Substitutions in a minibinder against a bacterial TPP-binding domain protein

The target is a bacterial thiamine pyrophosphate enzyme N-terminal TPP-binding domain-containing protein.

Target sequence: MEWLKEHKENARKFSAALKKEGFNFFTGVPCSLLGALIEDLSKKKGACYIPAVREDAAFGTAGGAYLAGKLPAVLIQNSGLGYSLNVLTSFNLIYKIPVLCIVGFRGHGPDAPEHLVMGKSCLKILEDVGIGTMVPEKETLNEALARAKKVMTEKKEPFAIFIKKGIFGA

Starting binder sequence: NPFVEFFKGLDADLFFRNARKAYAEHGLEGNFALLDDLEDVYDSDLSAEEFSEILDKKMDEADNILSVGILQFFAHLVLAKKQ

This is the structural model for those sequences.
């Protein structure tokens, strides 16, 4: 299938960009929109993708990895922000523990009913609590990553990159 | 090889130093005792079951979210060391 090959190629390129920027600890909860990226990170030598039971635990573990000298990314879908908002505000923002959130953007356009509310609201929710966001196209993924790295390095804050359907998965 | 080699390769001393710094920077020095206990656990010959019981007790006693995150990560460190 042509789209499967495209998703894998996009994921391979972005996984390489993540590593080039120094990201070396990955955790999260599976999301079909991130499928090819999770697969690539799980198979590559030197990348550690550790699946988590729930999103809030993923952010706790990523915070510890940061204290251990790693640069963490957490891979979730946007509905998982509900489990994560307390950790992102009361842990990451307060204690200046940066993390990259790679967020499958469910409910952005037609989707299952359970995703529609967070699909409309999740960007504003994060922005209201002071977490920077970007929604790149596949061609501007590296630009979004460079922006995220700058914010994380300079401000010690979390940053969220929202991944639209069709970039790393259907 | 997967998670075990990754966590065995981590600098545990760096983790504990940065955790102390995070507590100190936010007026949470009362939690240094937690970190002392975790260092003792990390250096011990306890079984994985004994580690899990200690970590569960520490998690139940935690009264701040920084300690919760530290404990969640430490669970991975100590279990990998037992492999």
């Amino acid at each position: 299938m042509e789209w499967l090959k495209e998703h894998k190629e996009n994921a391979r390129k972005f996984s390489a960009a993540l590593k080039k920027e120094g990201f070396n600890f990955f955790t999260g909860v599976p999301c079909s929109l991130l499928g090819a990226l999770i697969e690539d990170l799980s198979k590559k030598k030197g990348a550690c993708y550790i699946p988590a039971v729930r999103e809030d635990a993923a952010f706790g573990t990523a915070g510890g990895a940061y204290l251990a000298g790693k640069l963490p990314a957490v891979l979730i879908q946007n509905s998982g922000l509900g489990y994560s908002l307390n950790v992102l505000t009361s842990f990451n923002l307060i204690y200046k523990i940066p993390v990259l959130c790679i967020v499958g953007f469910r409910g952005h356009g037609p989707d299952a009913p359970e995703h529609l509310v967070m699909g409309k609201s999740c960007l504003k929710i994060l922005e209201d609590v002071g977490i920077g966001t970007m929604v790149p196209e596949k061609e501007t993924l590296n630009e979004a990553l460079a922006r995220a790295k700058k914010v994380m390095t300079e401000k010690k804050e979390p940053f969220a990159i929202f991944i639209k359907k069709g970039i790393f998965g259907a | 090889n997967p998670f075990v080699e990754f966590f065995k390769g981590l600098d545990a001393d760096l983790f504990f130093r940065n955790a102390r710094k995070a507590y100190a920077e936010h007026g949470l020095e009362g939690n240094f005792a937690l970190l002392d206990d975790l260092e003792d656990v990390y250096d011990s010959d306890l079984s994985a079951e004994e580690f899990s019981e200690i970590l569960d007790k520490k998690m139940d006693e935690a009264d701040n979210i920084l300690s919760v995150g530290i404990l969640q990560f430490f669970a991975h460190l100590v279990l990998a060391k037992k492999q």

The structures and the effect of every substitution are inferred from computational predictions, and none is measured.

Round 1. Q: Binder Ile70, in helix 5, rests against target Leu67. Does I70T render the binder less effective? A: Yes, far less effective in the prediction, so the starting design remains the incumbent. Thr70 has no stable target contact, and some helix 1 contacts shift. Threonine is probably too small and polar to cover the leucine.

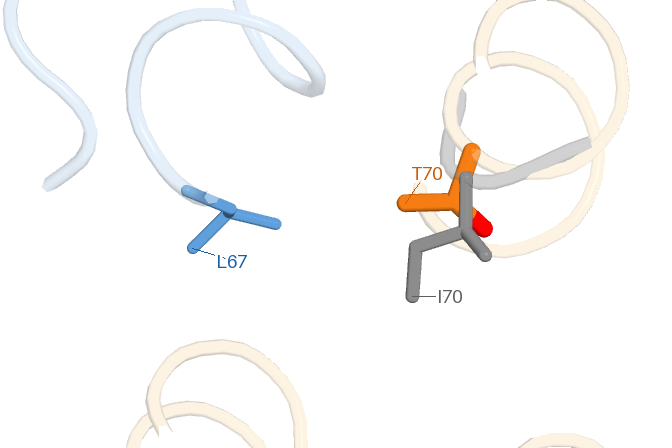
I70T beside target Leu67, with the old side chain gray, the new one orange and the target blue. Only one of the repeated predictions is pictured each time, with dashes for its possible hydrogen bonds; the text follows the consensus of the predictions, so the two can differ.

Round 2. Q: Binder Asn18, in helix 2, touches target Leu67 and hydrogen-bonds to its backbone. What happens to binding if we go with N18Y? A: Predicted binding gets much weaker. The binder cannot be placed reliably, so its contacts are unknown. A bulky ring plausibly cannot reproduce the short amide's hydrogen bond.

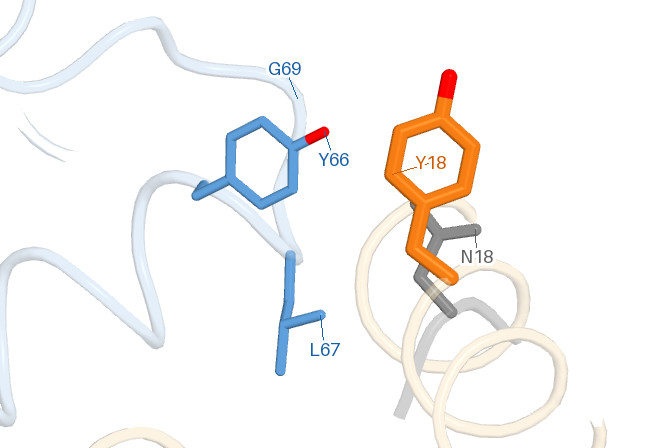
N18Y with target Tyr66, Leu67 and Gly69.

Round 3. Q: Binder Leu14, in helix 2, lies against target Ala68. Should L14H be avoided? A: Yes, predicted binding drops. His14 still meets Ala68, so the contacts alone do not explain the loss, though a polar ring may suit alanine's methyl group less well.

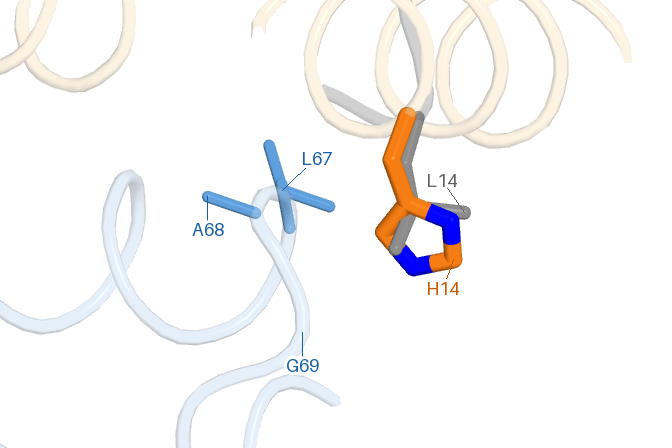
L14H with target Leu67, Ala68 and Gly69.

Round 4. Q: Binder Ile65, in helix 5, contacts target Asn86, Val87, Ser90 and Phe91. What does I65P do to the interaction? A: It tightens the modelled interaction and joins the incumbent. Pro65 keeps target Ser90 and Phe91, gives up Asn86 and Val87, and gains Tyr95. Its compact ring may fit well against the aromatic side chains while stiffening the local backbone.

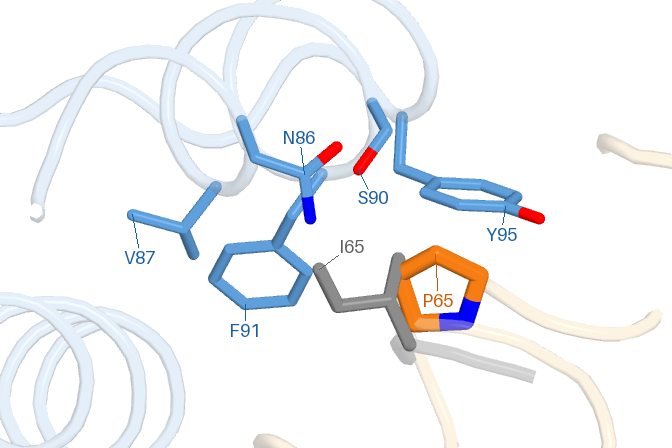
I65P with target Asn86, Val87, Ser90, Phe91 and Tyr95.

Round 5. Q: In the incumbent, Phe3 of helix 1 touches target Cys48, Ile50 and Pro51. Does F3Q make the binder less effective? A: No, it is predicted to be more effective, and the substitution is carried forward. Gln3 retains only the Ile50 contact, so packing does not account for the gain. A polar side chain may be better suited to lying beside this target strand.

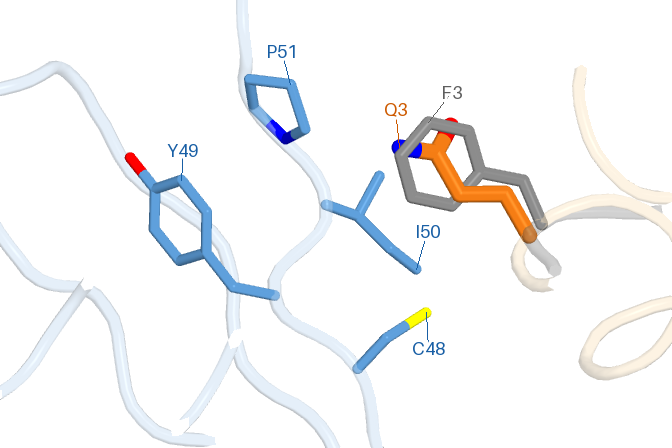
F3Q with target Cys48, Tyr49, Ile50 and Pro51.

Round 6. Q: Binder Gly69, in helix 5, only grazes target Gly60 and Phe91. What happens to binding with G69A? A: It is roughly unchanged in the prediction, and the incumbent keeps glycine. Ala69 sits more fully against both target residues, so there seems to be room for a methyl group but little reward for it.

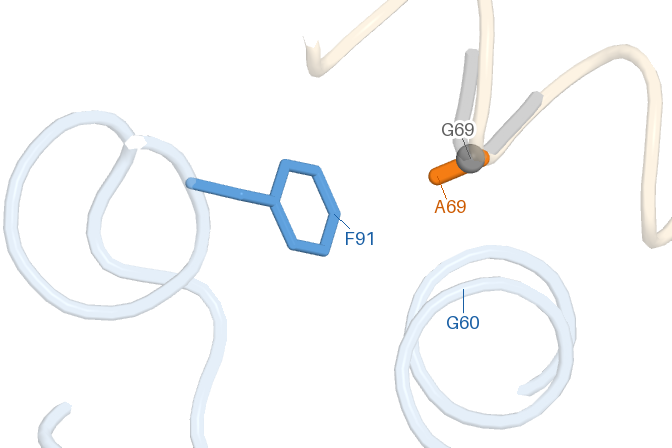
G69A with target Gly60 and Phe91.

Round 7. Q: Binder Phe15, in helix 2, covers Gly64, Leu67 and Ala68 on a target helix. Should F15T be avoided? A: Yes, computed binding drops sharply. Thr15 merely brushes Ala68. In the binder, Asn18 loses its hydrogen bond and Phe7 and Leu14 lose contacts, while Ala22, Tyr23 and Phe73 gain some. This rearrangement suggests that the large ring helps hold the binder in position.

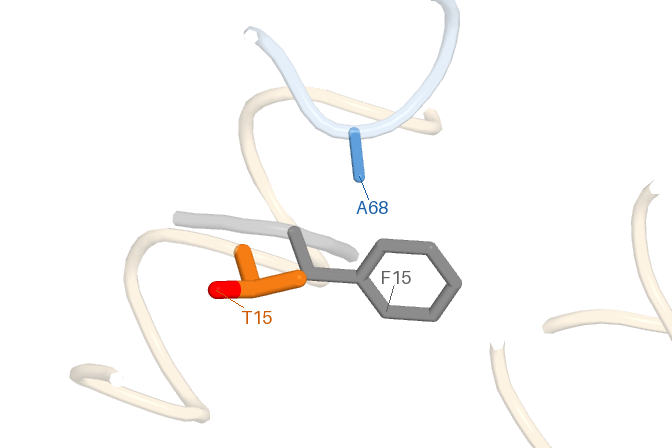
F15T with target Ala68, the old binder laid onto the new pose.

Round 8. Q: Binder Phe7, in helix 1, meets target Phe25 and Ile50, while binder Phe15 covers target Gly64, Leu67 and Ala68. What do F7Y and F15I together do to the interaction? A: They greatly loosen the predicted interaction. Tyr7 only skims target Thr61, and Ile15 keeps just Ala68. Binder Leu14 and Gln72 also lose target Ala68 and Gly60, respectively. Reduced hydrophobic packing is a likely cause, but neither substitution can be blamed alone.

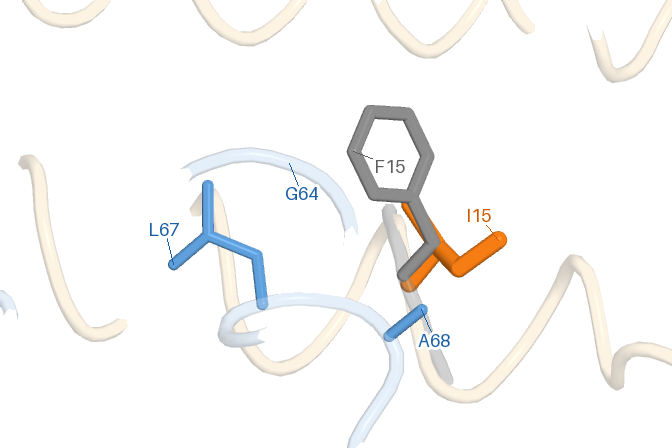
F15I with target Gly64, Leu67 and Ala68.

Round 9. Q: Binder Phe73, in helix 5, lies across target Thr61, Gly64, Ala65 and Ala68. Does F73N render the binder less effective? A: Yes, predicted binding is far poorer, and no trustworthy arrangement of the complex emerges. These small target residues probably form a shallow bed for a broad ring, which a short polar amide cannot fill.

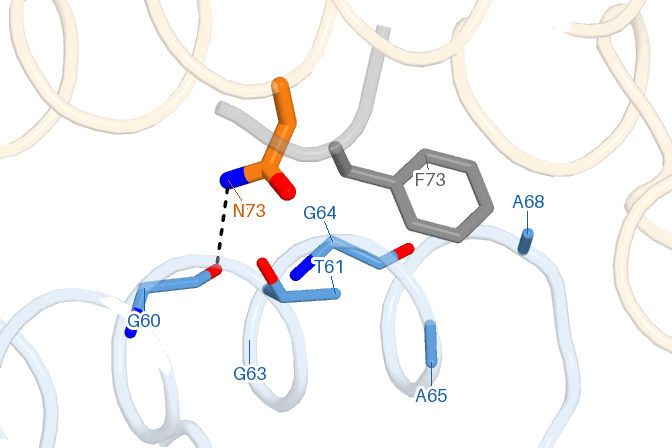
F73N with target Gly60, Thr61, Gly63, Gly64, Ala65 and Ala68.

Round 10. Q: Binder Leu66, in helix 5, leans on target Tyr95. What happens if we go with L66Y? A: Modelled binding gets much weaker. Tyr66 reaches target Phe91 and Ile97 as well as Tyr95, while binder Pro65 loses Tyr95. The contacts offer no clear explanation, though the larger ring may crowd the site or bury its hydroxyl unfavorably.

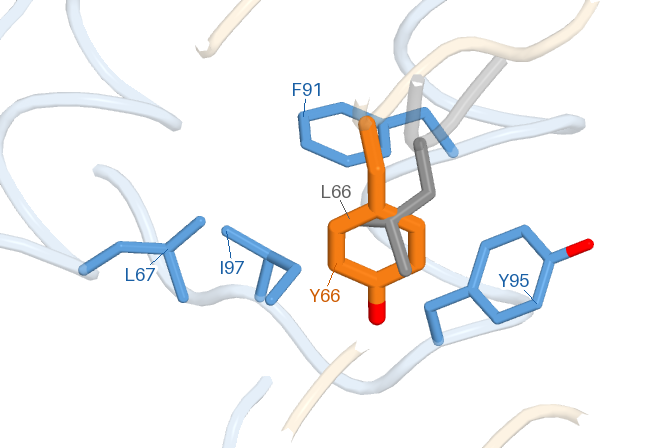
L66Y with target Leu67, Phe91, Tyr95 and Ile97.

Round 11. Q: Binder Phe73 spans target Thr61, Gly64, Ala65 and Ala68. Should F73V be avoided? A: Yes, predicted binding falls steeply. Val73 reaches Thr61 and Gly64 but neither alanine, and binder Phe7 and Gln72 lose target Phe25 and Gly60, respectively. Being hydrophobic appears insufficient here without the ring's size and shape.

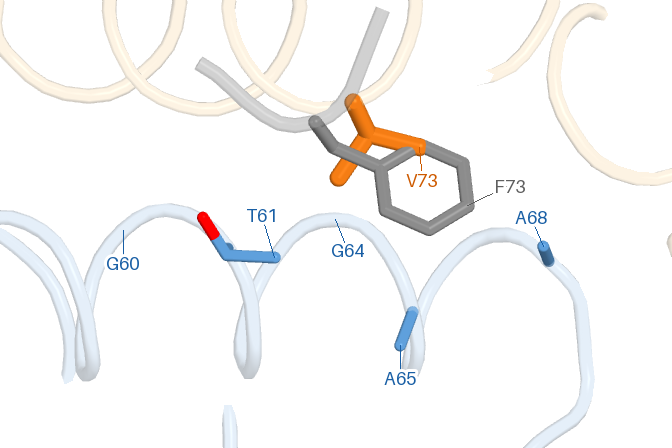
F73V with target Gly60, Thr61, Gly64, Ala65 and Ala68.

Round 12. Q: Binder Asn18 sits against target Leu67 and hydrogen-bonds to its backbone. What does N18T do to the interaction? A: It loosens the computed interaction, though less than tyrosine does. Thr18 keeps both the packing and the hydrogen bond, leaving the loss unexplained by contacts. Asparagine may simply offer better geometry than either replacement.

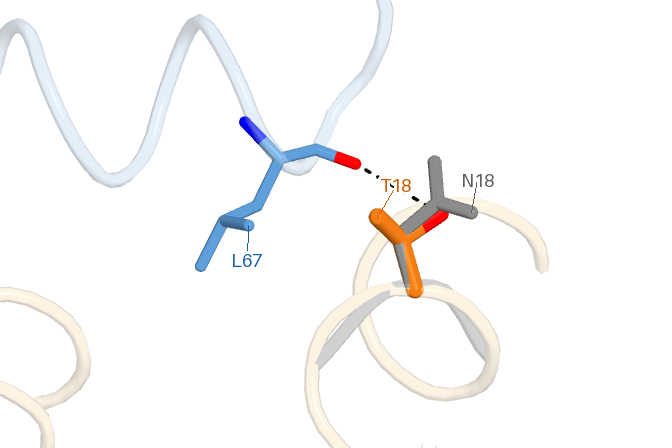
N18T with target Leu67.

Round 13. Q: Binder Leu10, in the loop after helix 1, touches target Lys70. Does L10V make the binder less effective? A: No, it is more effective in the prediction, and the substitution enters the incumbent. Val10 only grazes target Ala68 and Lys70, and binder Pro65 loses target Tyr95. These changes do not explain the gain; perhaps the shorter side chain lets the loop settle more comfortably.

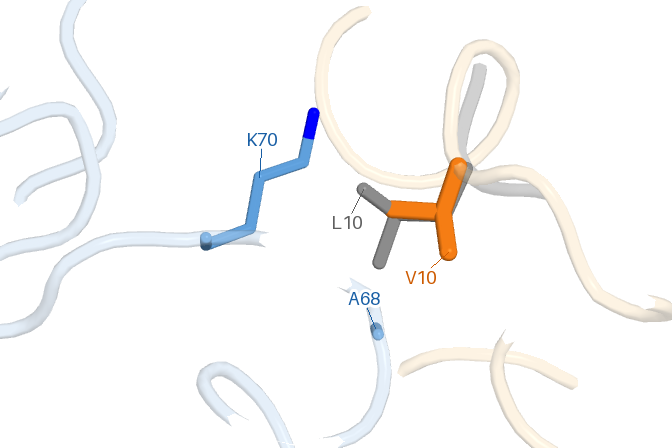
L10V with target Ala68 and Lys70.

Round 14. Q: Binder Phe73 still covers target Thr61, Gly64, Ala65 and Ala68. What happens to binding with F73Q? A: It is expected to be far weaker, and the binder's placement becomes uncertain. Glutamine is longer than asparagine but presumably also lacks the broad nonpolar face this patch favors.

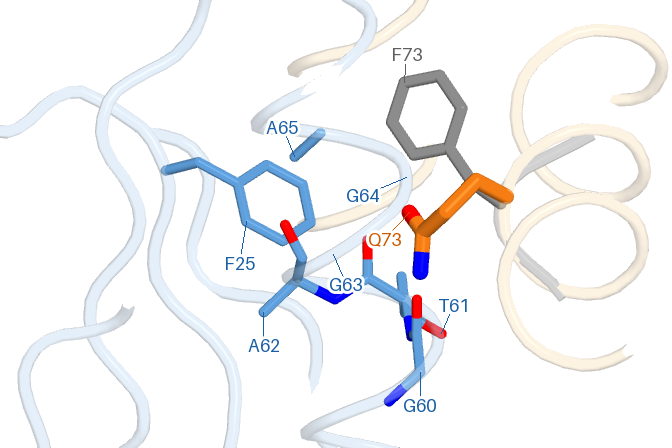
F73Q with target Phe25 and Gly60 through Ala65, the variant laid onto the earlier design's pose.

Round 15. Q: Binder Phe7 contacts target Phe25 and Ile50, whereas binder Phe51, in helix 4, has no consistent target contact. Should the pair F7L and F51I be avoided? A: No, it boosts predicted binding, and both substitutions are kept. Leu7 holds target Ile50, and Ile51 stays off the interface. Target Phe25 now meets binder Phe73 instead of positions 6 and 7, and binder Phe6 gains target Gly46 and Ala47. The smaller leucine may let nearby rings repack, but its effect cannot be separated from that of F51I.

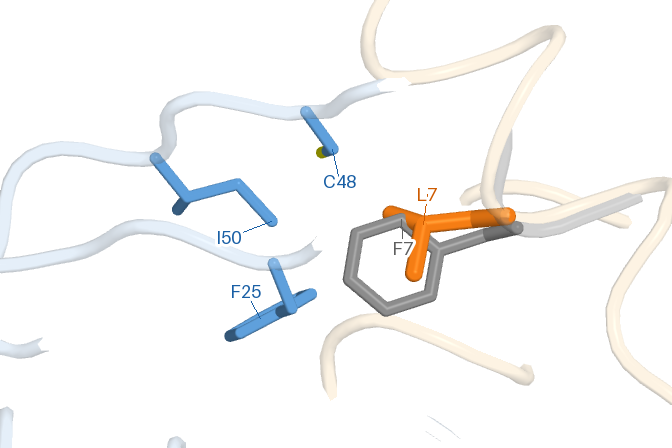
F7L with target Phe25, Cys48 and Ile50.

Round 16. Q: Binder His26, in helix 2, touches target Tyr95, and binder Phe73 contacts target Phe25, Thr61, Gly64, Ala65 and Ala68. What do H26W and F73R together do to the interaction? A: They loosen it greatly in the prediction, and the incumbent stands. The modelled complex is too uncertain to assign contacts. A charge on this largely nonpolar patch is a plausible cause, given the other losses at position 73, but H26W may contribute.

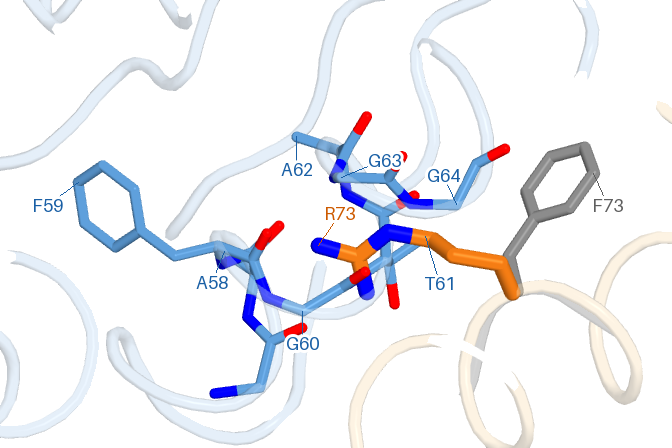
F73R with target Ala57 through Gly64, the variant laid onto the earlier design's pose.

The best design in the series carries F3Q, F7L, L10V, F51I and I65P. Its interface is modelled with confidence, and it is predicted to bind far better than the start.

Final binder sequence: NPQVEFLKGVDADLFFRNARKAYAEHGLEGNFALLDDLEDVYDSDLSAEEISEILDKKMDEADNPLSVGILQFFAHLVLAKKQ

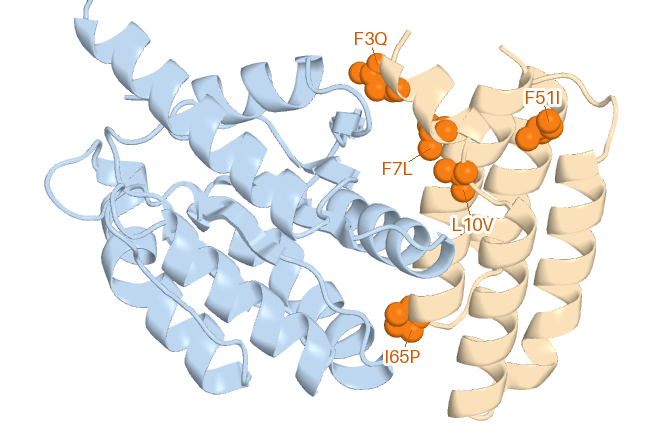
The whole final complex, with the target pale blue, the binder pale orange and side chains that differ from the start as orange spheres.

The predictions favor a binder that covers the target helix from Thr61 to Ala68 with large nonpolar side chains: phenylalanine at binder positions 15 and 73, and isoleucine at 70 against target Leu67. They prefer asparagine at binder position 18, where it hydrogen-bonds to that leucine's backbone, and leucine over histidine at 14.

Near target Phe91 and Tyr95, they favor binder Pro65 and Leu66, both of which touch Tyr95 in the final model. Along the target strand they favor binder Gln3, which in that model hydrogen-bonds to the backbone of target Tyr49. Valine suits the binder's loop position 10, and Leu7 is supported only together with Ile51. The changes to avoid, by these predictions, are smaller or polar side chains at binder positions 15, 70 and 73, and tyrosine at 18 or 66.